A valine on a strand of the target, touched by framework and CDR2 alike, marks this site on an HP0268 domain-containing protein from Helicobacter. The binder is a nanobody. All structures and binding effects here are computed predictions, not experimental findings.

Target sequence: MKLVLAKNTRKSDAKSVELEDLYHEFSEDKRSIFYFAPTNAHKDMLKAVDFFKEKGHTAYLDEVRVSTDEKDFLYELHII

Starting nanobody: QVQLVESGGGMVQPGGSLRLSCAASGFTLSNYPMSWVRRAPGKGPEWVSTILRPPSITSYADSVKGRFTISRDNAKNTLYLQMNSLKPEDTALYYCATLASRRRQGGAHWGQGTQVTVSS

This is the structural model for those sequences.
């Protein structure tokens, strides 16, 4: 499953990531907070939460505002 | 008690630079998305820039992209806005703010603002 990354991520210019690659970044690169574009379906974001839960982790999903426009948000996935 | 205090504003000629500071107390800046918002005379608020929790994704309004840089010093609990290549249309009262999250119950907090005036 591919998820669309937030615009202007510092790690890469890549537009999407597979869940398996995201798990690698979490486990190998020790990144615990990830940001995704609002164009991802909410159901797909919930599947990402379930993916990490199935691997034994706690995962929190939030919608964080990035401007004063309420339509301007990112998904924030925090994995512990 | 949450406080945000902006400083570093002033008068500057077009093409000049200023660095704004926002000192936070009562909370840890790096635990929240932080933004700069400005109000020009006779206008409503205009979003300028946001920095998210580490890994600190930054975003900018098109009107300031390439000229302004948002940053945070976690040790000083202070947010910054470096403004280069200033234009008269950047004249405004600048605020730092926390923006509300859908899952967090804390309300938005705003400082009192610092005035930036760009004129010949």
């Amino acid at each position: 499953m591919k998820l669309v990354l937030a615009k202007n991520t510092r790690k890469s210019d890549a537009k999407s990531v597979e869940l398996e690659d995201l798990y690698h970044e979490f486990s190998e690169d020790k990144r615990s907070i990830f940001y995704f574009a609002p164009t991802n379906a909410h159901k797909d974001m919930l599947k990402a939460v379930d993916f990490f839960k199935e691997k034994g982790h706690t995962a929190y999903l939030d919608e964080v505002r990035v401007s004063t426009d309420e339509k301007d948000f990112l998904y924030e996935l925090h994995i512990i | 008690q949450v406080q945000l205090v902006e400083s570093g504003g002033g008068m500057v000629q077009p093409g000049g630079s200023l660095r704004l500071s926002c000192a936070a107390s009562g909370f840890t800046l790096s635990n929240y998305p932080m933004s700069w918002v400005r109000r020009a005379p006779g206008k409503g608020p205009e979003w300028v820039s946001t920095i998210l929790r580490p890994p600190s994704i930054t975003s900018y309004a098109d009107s300031v992209k390439g000229r302004f840089t948002i940053s945070r010093d976690n040790a000083k609990n202070t947010l910054y806005l470096q403004m280069n290549s200033l234009k008269p249309e950047d004249t405004a009262l600048y605020y730092c703010a926390t923006l509300a999250s859908r899952r967090r119950q804390g309300g938005a907090h705003w400082g009192q603002g610092t005035q930036v005036t760009v004129s010949s």

That valine is target Val66. Numbering is sequential along each chain rather than by an antibody scheme. In each contact, the binder residue comes first and its target partners follow. Every mutant is built on and compared with the working design, the best so far, which changes only where stated.

## T50I and L99Q

Q: Binder Thr50 touches target Val66 and hydrogen-bonds to its backbone; Leu99 touches Ser67. How is this mutant predicted to fare?

A: About equally. Ile50 still touches Val66 without the bond, and Gln99 has no steady partner, suggesting neither lost contact is essential.

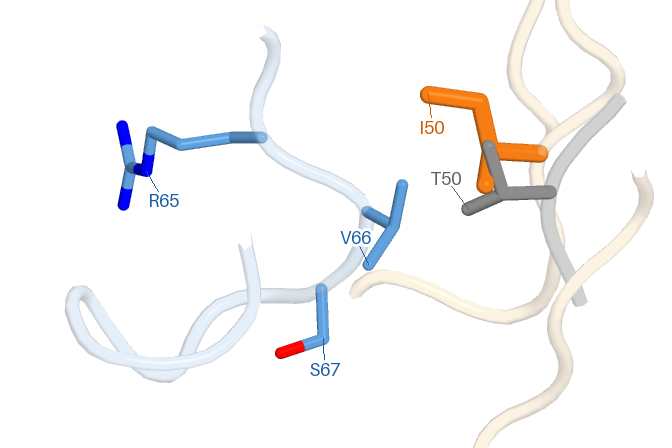
T50I beside target Val66, with the old side chain gray, the new orange and target residues blue. Each close-up shows one of several predicted models, with close polar atoms joined by dashes; only those that persist from model to model count as bonds in the text.

## A100G and R103N

Q: Binder Ala100 grazes Arg65, and Arg103 rests against Asp62. Should this mutant be prioritized?

A: Yes, predicted binding rises, making it the working design. Gly100 forms a backbone-to-backbone hydrogen bond with Arg65, while Asn103 bonds to Asp62 and the Glu63 backbone. Together they may fit CDR3 closer to the strand.

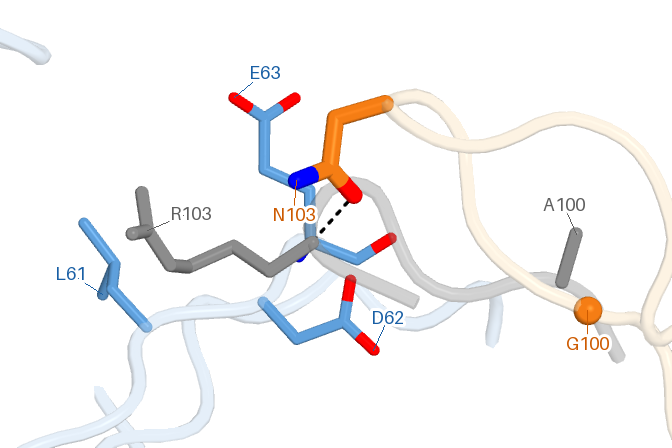
R103N and A100G near target Asp62 and Glu63, with the old binder overlaid on the new pose.

## R53L

Q: Binder Arg53 touches Ile33, bonds through its backbone to Tyr35 and salt-bridges Glu76. Is leucine a predicted improvement?

A: No, a large step backward, with no reliable pose. Leucine cannot form the salt bridge, a likely cause.

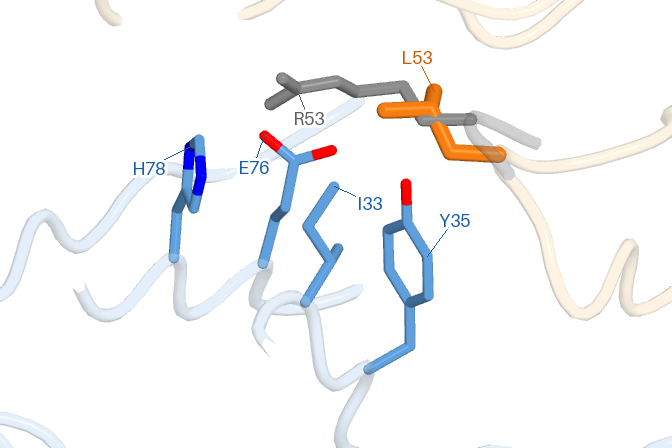
R53L near target Ile33, Tyr35 and Glu76.

## T50M and L99D

Q: Binder Thr50 bonds to Val66, and Leu99 touches Ser67. Does modelled binding improve?

A: No, it declines sharply, and the binder's placement is uncertain. Methionine may crowd the site, or aspartate may bring an unwelcome charge.

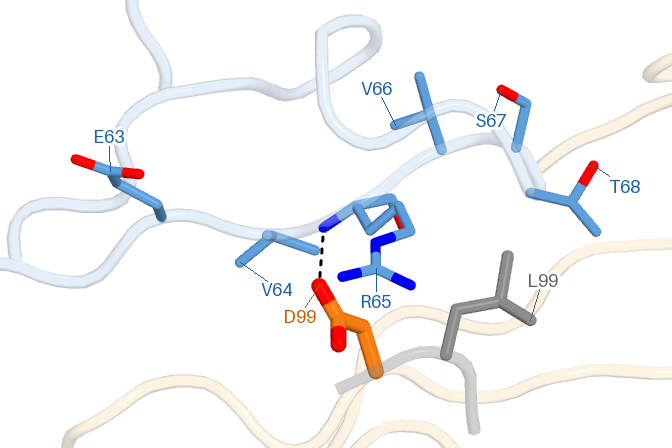
L99D near target Arg65, Val66 and Ser67.

## P33Y

Q: Binder Pro33, in CDR1, lies against Val64. How is tyrosine expected to fare?

A: Far worse, and no convincing complex emerges. The aromatic ring may be too large for proline's place.

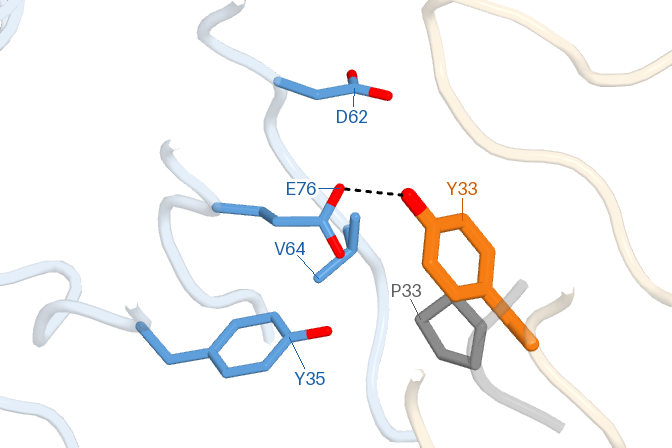
P33Y near target Tyr35, Val64 and Glu76.

## L52K and R102Y

Q: Binder Leu52 touches Tyr35 and Leu74. Arg102 holds Glu63 by backbone bond and salt bridge, and touches Arg65 and Phe73. Does this mutant deserve priority?

A: No, predicted binding falls steeply, without a dependable pose. Placing lysine among hydrophobic residues and removing a salt bridge could both hurt.

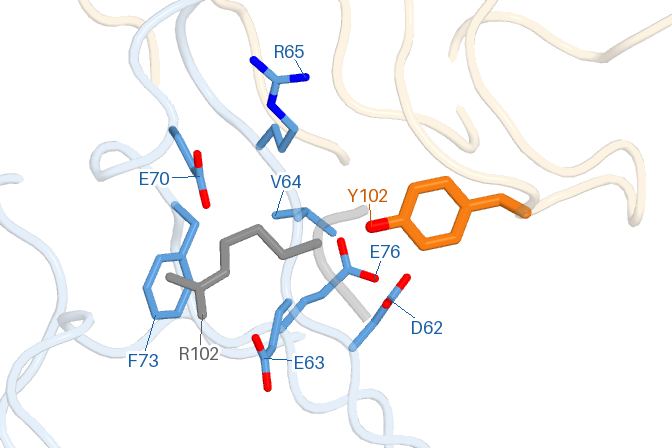
R102Y, overlaid on the earlier pose, near target Glu63 and Phe73.

## G100A and R102K

Q: Binder Gly100 bonds to Arg65, while Arg102 engages Glu63, Arg65 and Phe73. Is an improvement predicted?

A: No, a step backward. Lys102 keeps its bonds to Glu63 but loses the other partners, and Ala100 loses the backbone bond. Preserving charge apparently does not preserve this loop's fit.

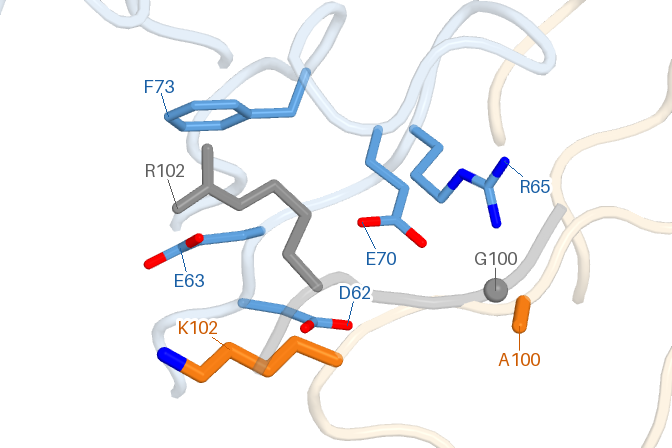
R102K and G100A near target Glu63, Arg65 and Phe73.

## L52M and S59M

Q: In CDR2, binder Leu52 touches Tyr35 and Leu74, while Ser59 lacks a steady partner. Does computed binding improve?

A: Yes, and both substitutions carry forward. Met52 adds Val64 and Val66, and Met59 reaches Thr9 and Val66. The flexible side chains probably cover this hydrophobic patch more fully.

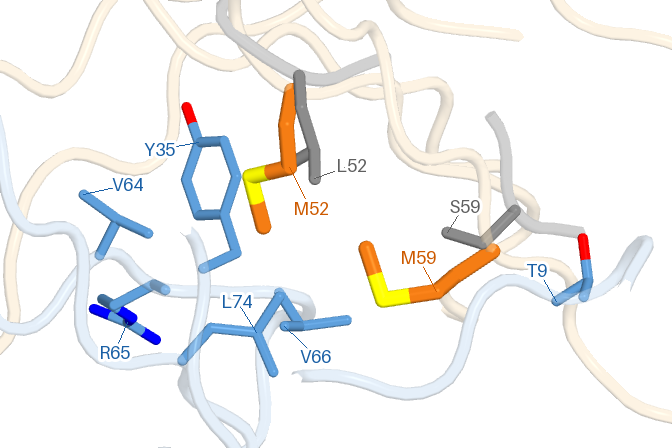
L52M and S59M near target Val64, Val66 and Leu74.

## T58N and S101K

Q: Binder Thr58 brushes Thr9, and Ser101 hydrogen-bonds to Asp62. How does this mutant fare in the predictions?

A: About equally. The Asn58 backbone bonds to Thr9, and Lys101 salt-bridges Asp62. Losses elsewhere, including the bond from Asn103 to Glu63, may offset these gains.

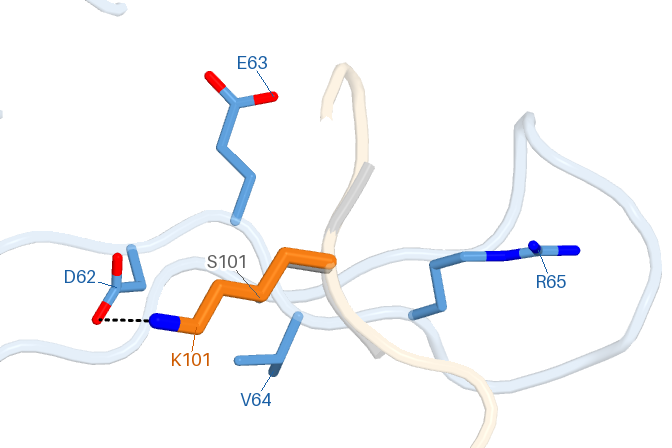
S101K near target Asp62 and Glu63.

## M59Y

Q: Binder Met59 rests on Thr9 and Val66. Should tyrosine be prioritized?

A: Yes, predicted binding rises, and Tyr59 joins the working design. It touches Val66 and Leu74 and hydrogen-bonds to the Lys7 backbone. A ring with a polar tip seems suited to the patch's edge.

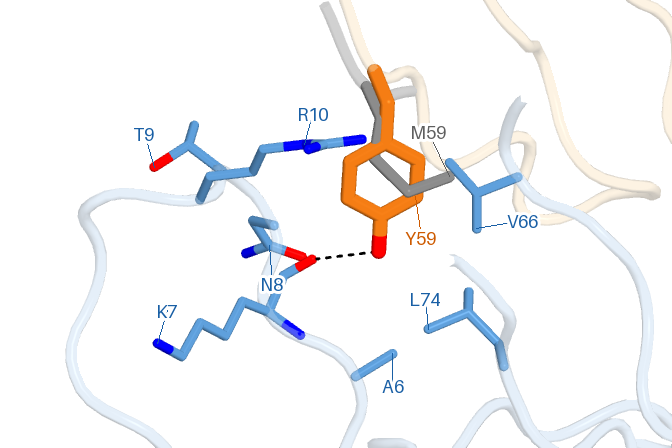
M59Y near target Lys7, Val66 and Leu74.

## P55Q and L99F

Q: Binder Pro55 skims Arg31, Ile33 and Tyr35; Leu99 touches Arg65 and Ser67. Is this pair an expected improvement?

A: No, a long step backward. Phe99 adds Val66 and Thr68, while Gln55 finds no lasting partner. Binder Arg53 loses its bond to Tyr35, so the pair may shift the binder's seating.

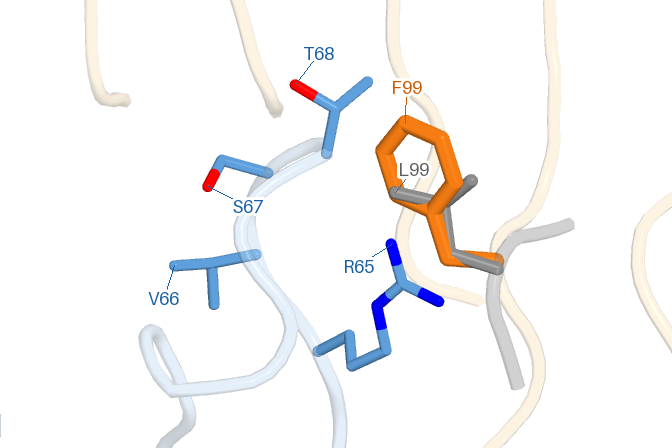
L99F beside target Arg65 through Thr68.

## P33Y and S101N

Q: Binder Pro33 touches Val64, and Ser101 bonds to Asp62. Does predicted binding improve?

A: No, it declines greatly. Tyr33 keeps Val64 and bonds to Glu76, but Asn101 loses the Asp62 bond. Tyrosine is suspect, having fared badly alone.

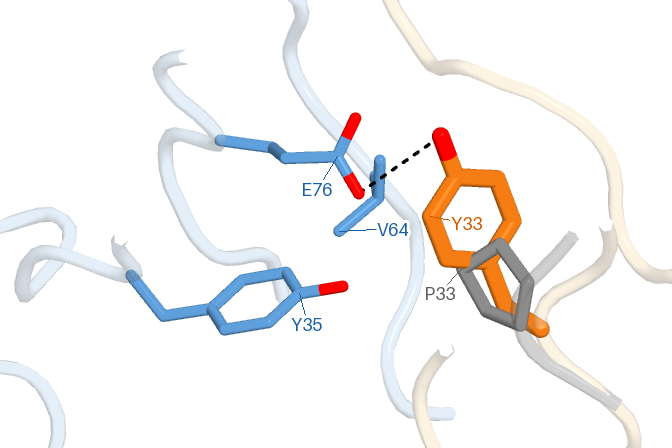
P33Y near target Val64 and Glu76.

## Y59N and R102G

Q: Binder Tyr59 engages Lys7, Val66 and Leu74; Arg102 engages Glu63, Phe73 and the Glu70 backbone. How is this mutant predicted to fare?

A: Far worse. Asn59 retains only Val66, Gly102 hardly reaches the target, and Gly100 loses its Arg65 bond. Both loops probably lose support.

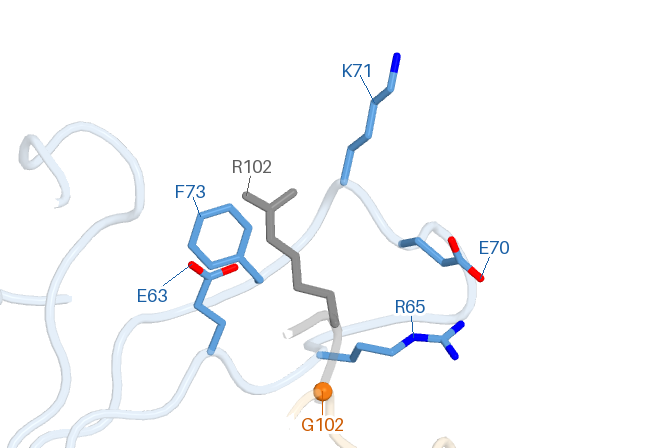
R102G near target Glu63, Glu70 and Phe73.

## I57E and Y59H

Q: Binder Ile57 touches Asn8 and Tyr35, while Tyr59 spans Lys7, Val66 and Leu74. Is this pair worth prioritizing?

A: No, expected binding falls sharply. Glu57 makes only glancing contact, His59 keeps just Val66, and Met52 loses Val64 and Val66. More polar side chains may disrupt the hydrophobic cluster.

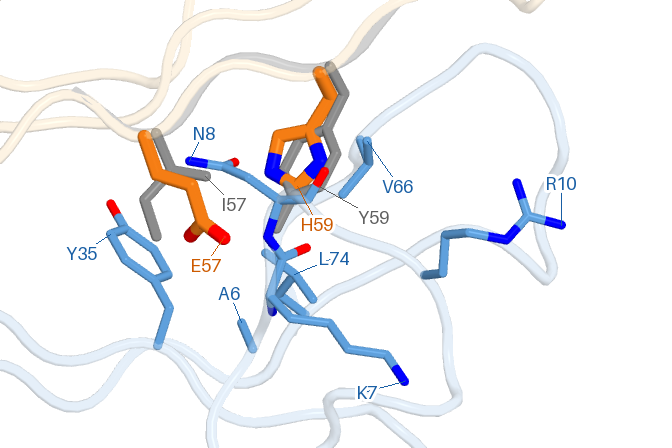
Y59H and I57E near target Asn8, Tyr35 and Val66.

## P33N and R104S

Q: Binder Pro33 touches Val64, and Arg104 salt-bridges Asp62. Is this mutant a predicted improvement?

A: No, a step backward. Asn33 trades Val64 for a bond to Tyr35, and Ser104 has no stable contact. The new bond probably cannot repay the lost packing and charge pairing.

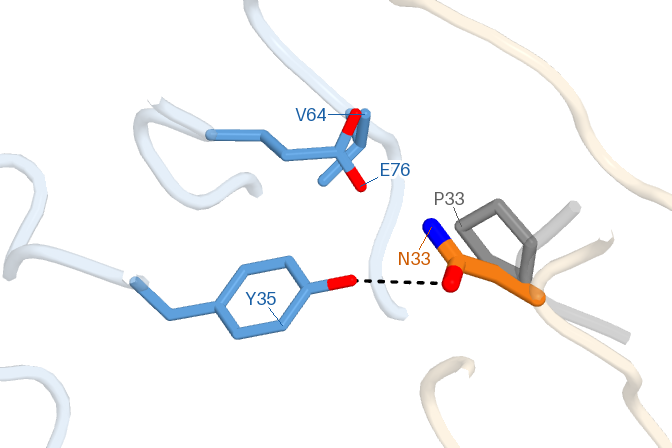
P33N near target Tyr35 and Val64.

## S35Q and Y59F

Q: Binder Ser35 grazes Val66, while Tyr59 bonds to Lys7 and covers Val66 and Leu74. Does modelled binding improve?

A: No, it declines steeply. Phe59 keeps the packing without the bond, and Gln35 only brushes Thr68. The missing hydroxyl may matter, as may glutamine's bulk, since binder Pro33, Trp47 and Met52 also lose contacts.

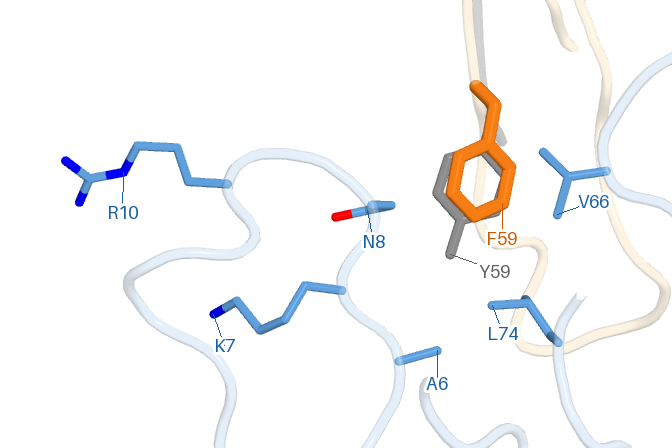
Y59F near target Lys7, Val66 and Leu74.

## Y59V and R102E

Q: Binder Tyr59 meets Lys7, Val66 and Leu74; Arg102 meets Glu63, Glu70 and Phe73. How is this pair expected to fare?

A: Far worse. Val59 reaches only Val66, and Glu102 holds nothing steadily, plausibly repelled by target Glu63.

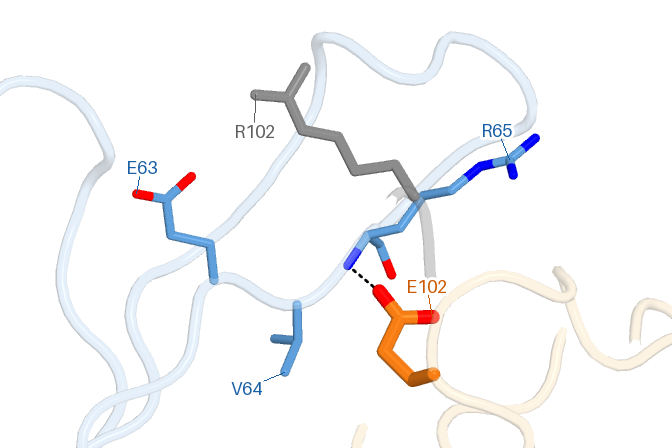
R102E near target Glu63, with the old binder overlaid on the new pose.

## Y59F and L99P

Q: Binder Tyr59 bonds to Lys7, and Leu99 lies against Arg65 and Ser67. Should this mutant take priority?

A: No, predicted binding falls greatly. Phe59 again lacks the Lys7 bond, and Pro99 exchanges packing for a backbone bond to Arg65. Hydroxyl loss or a stiffened CDR3 could be responsible.

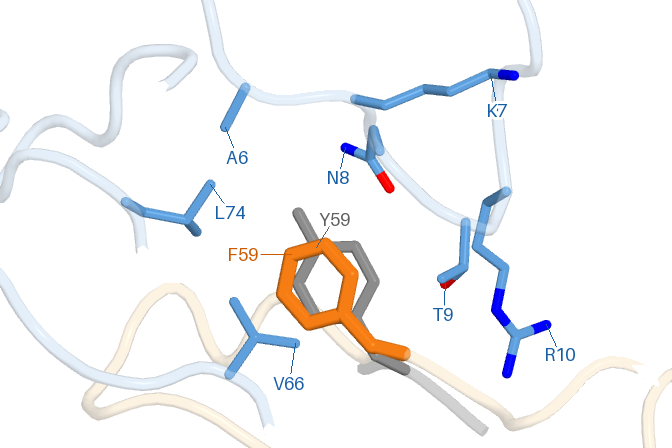
Y59F beside target Lys7, Val66 and Leu74.

## T50L and R102I

Q: Binder Thr50 bonds to Val66, and Arg102 engages Glu63, Glu70 and Phe73. Is an improvement predicted?

A: No, a large step backward, leaving the pose unresolved. Neither new side chain can form polar bonds, which may explain it.

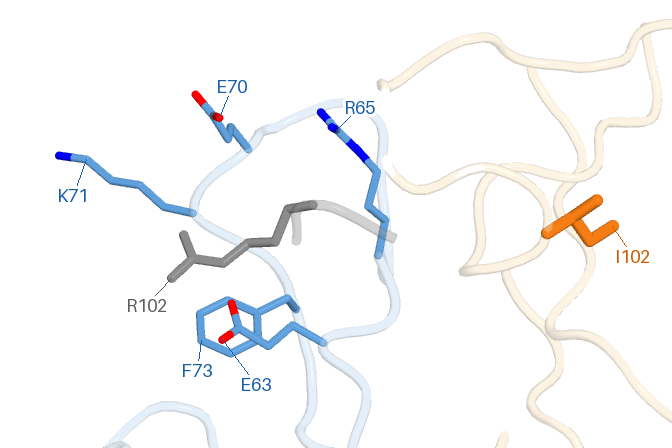
R102I, overlaid on the earlier pose, near target Glu63 and Phe73.

## What the target wants

The best design carries L52M, S59Y, A100G and R103N. It is predicted to bind far better than the start, with a confidently modelled interface.

Final sequence: QVQLVESGGGMVQPGGSLRLSCAASGFTLSNYPMSWVRRAPGKGPEWVSTIMRPPSITYYADSVKGRFTISRDNAKNTLYLQMNSLKPEDTALYYCATLGSRNRQGGAHWGQGTQVTVSS

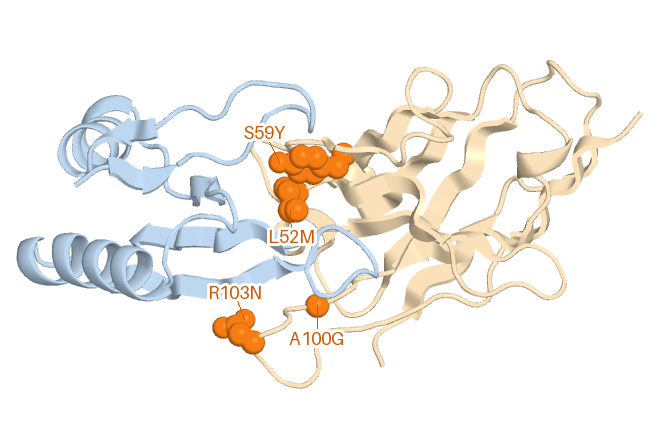
The final complex, with the target pale blue, the binder pale orange and side chains that differ from the start as orange spheres.

The predictions favor hydrophobic cover over target Tyr35, Val64, Val66 and Leu74. The binder supplies it through compact Pro33, flexible Met52, Trp47, Thr50, Ile57 and Tyr59, which also bonds to the Lys7 backbone. Along the target strand, they favor glycine at binder position 100 and small polar side chains at 101 and 103. Binder Arg53, Arg102 and Arg104 pair with target Glu76, Glu63 and Asp62, respectively.

The evidence is clearest for binder Pro33, Arg53 and Tyr59, where single substitutions isolate the effect; the rest relies on paired substitutions and modelled contacts. The predictions argue against removing those arginines, placing charge on the hydrophobic patch, putting a bulky ring at binder position 33 or replacing Tyr59.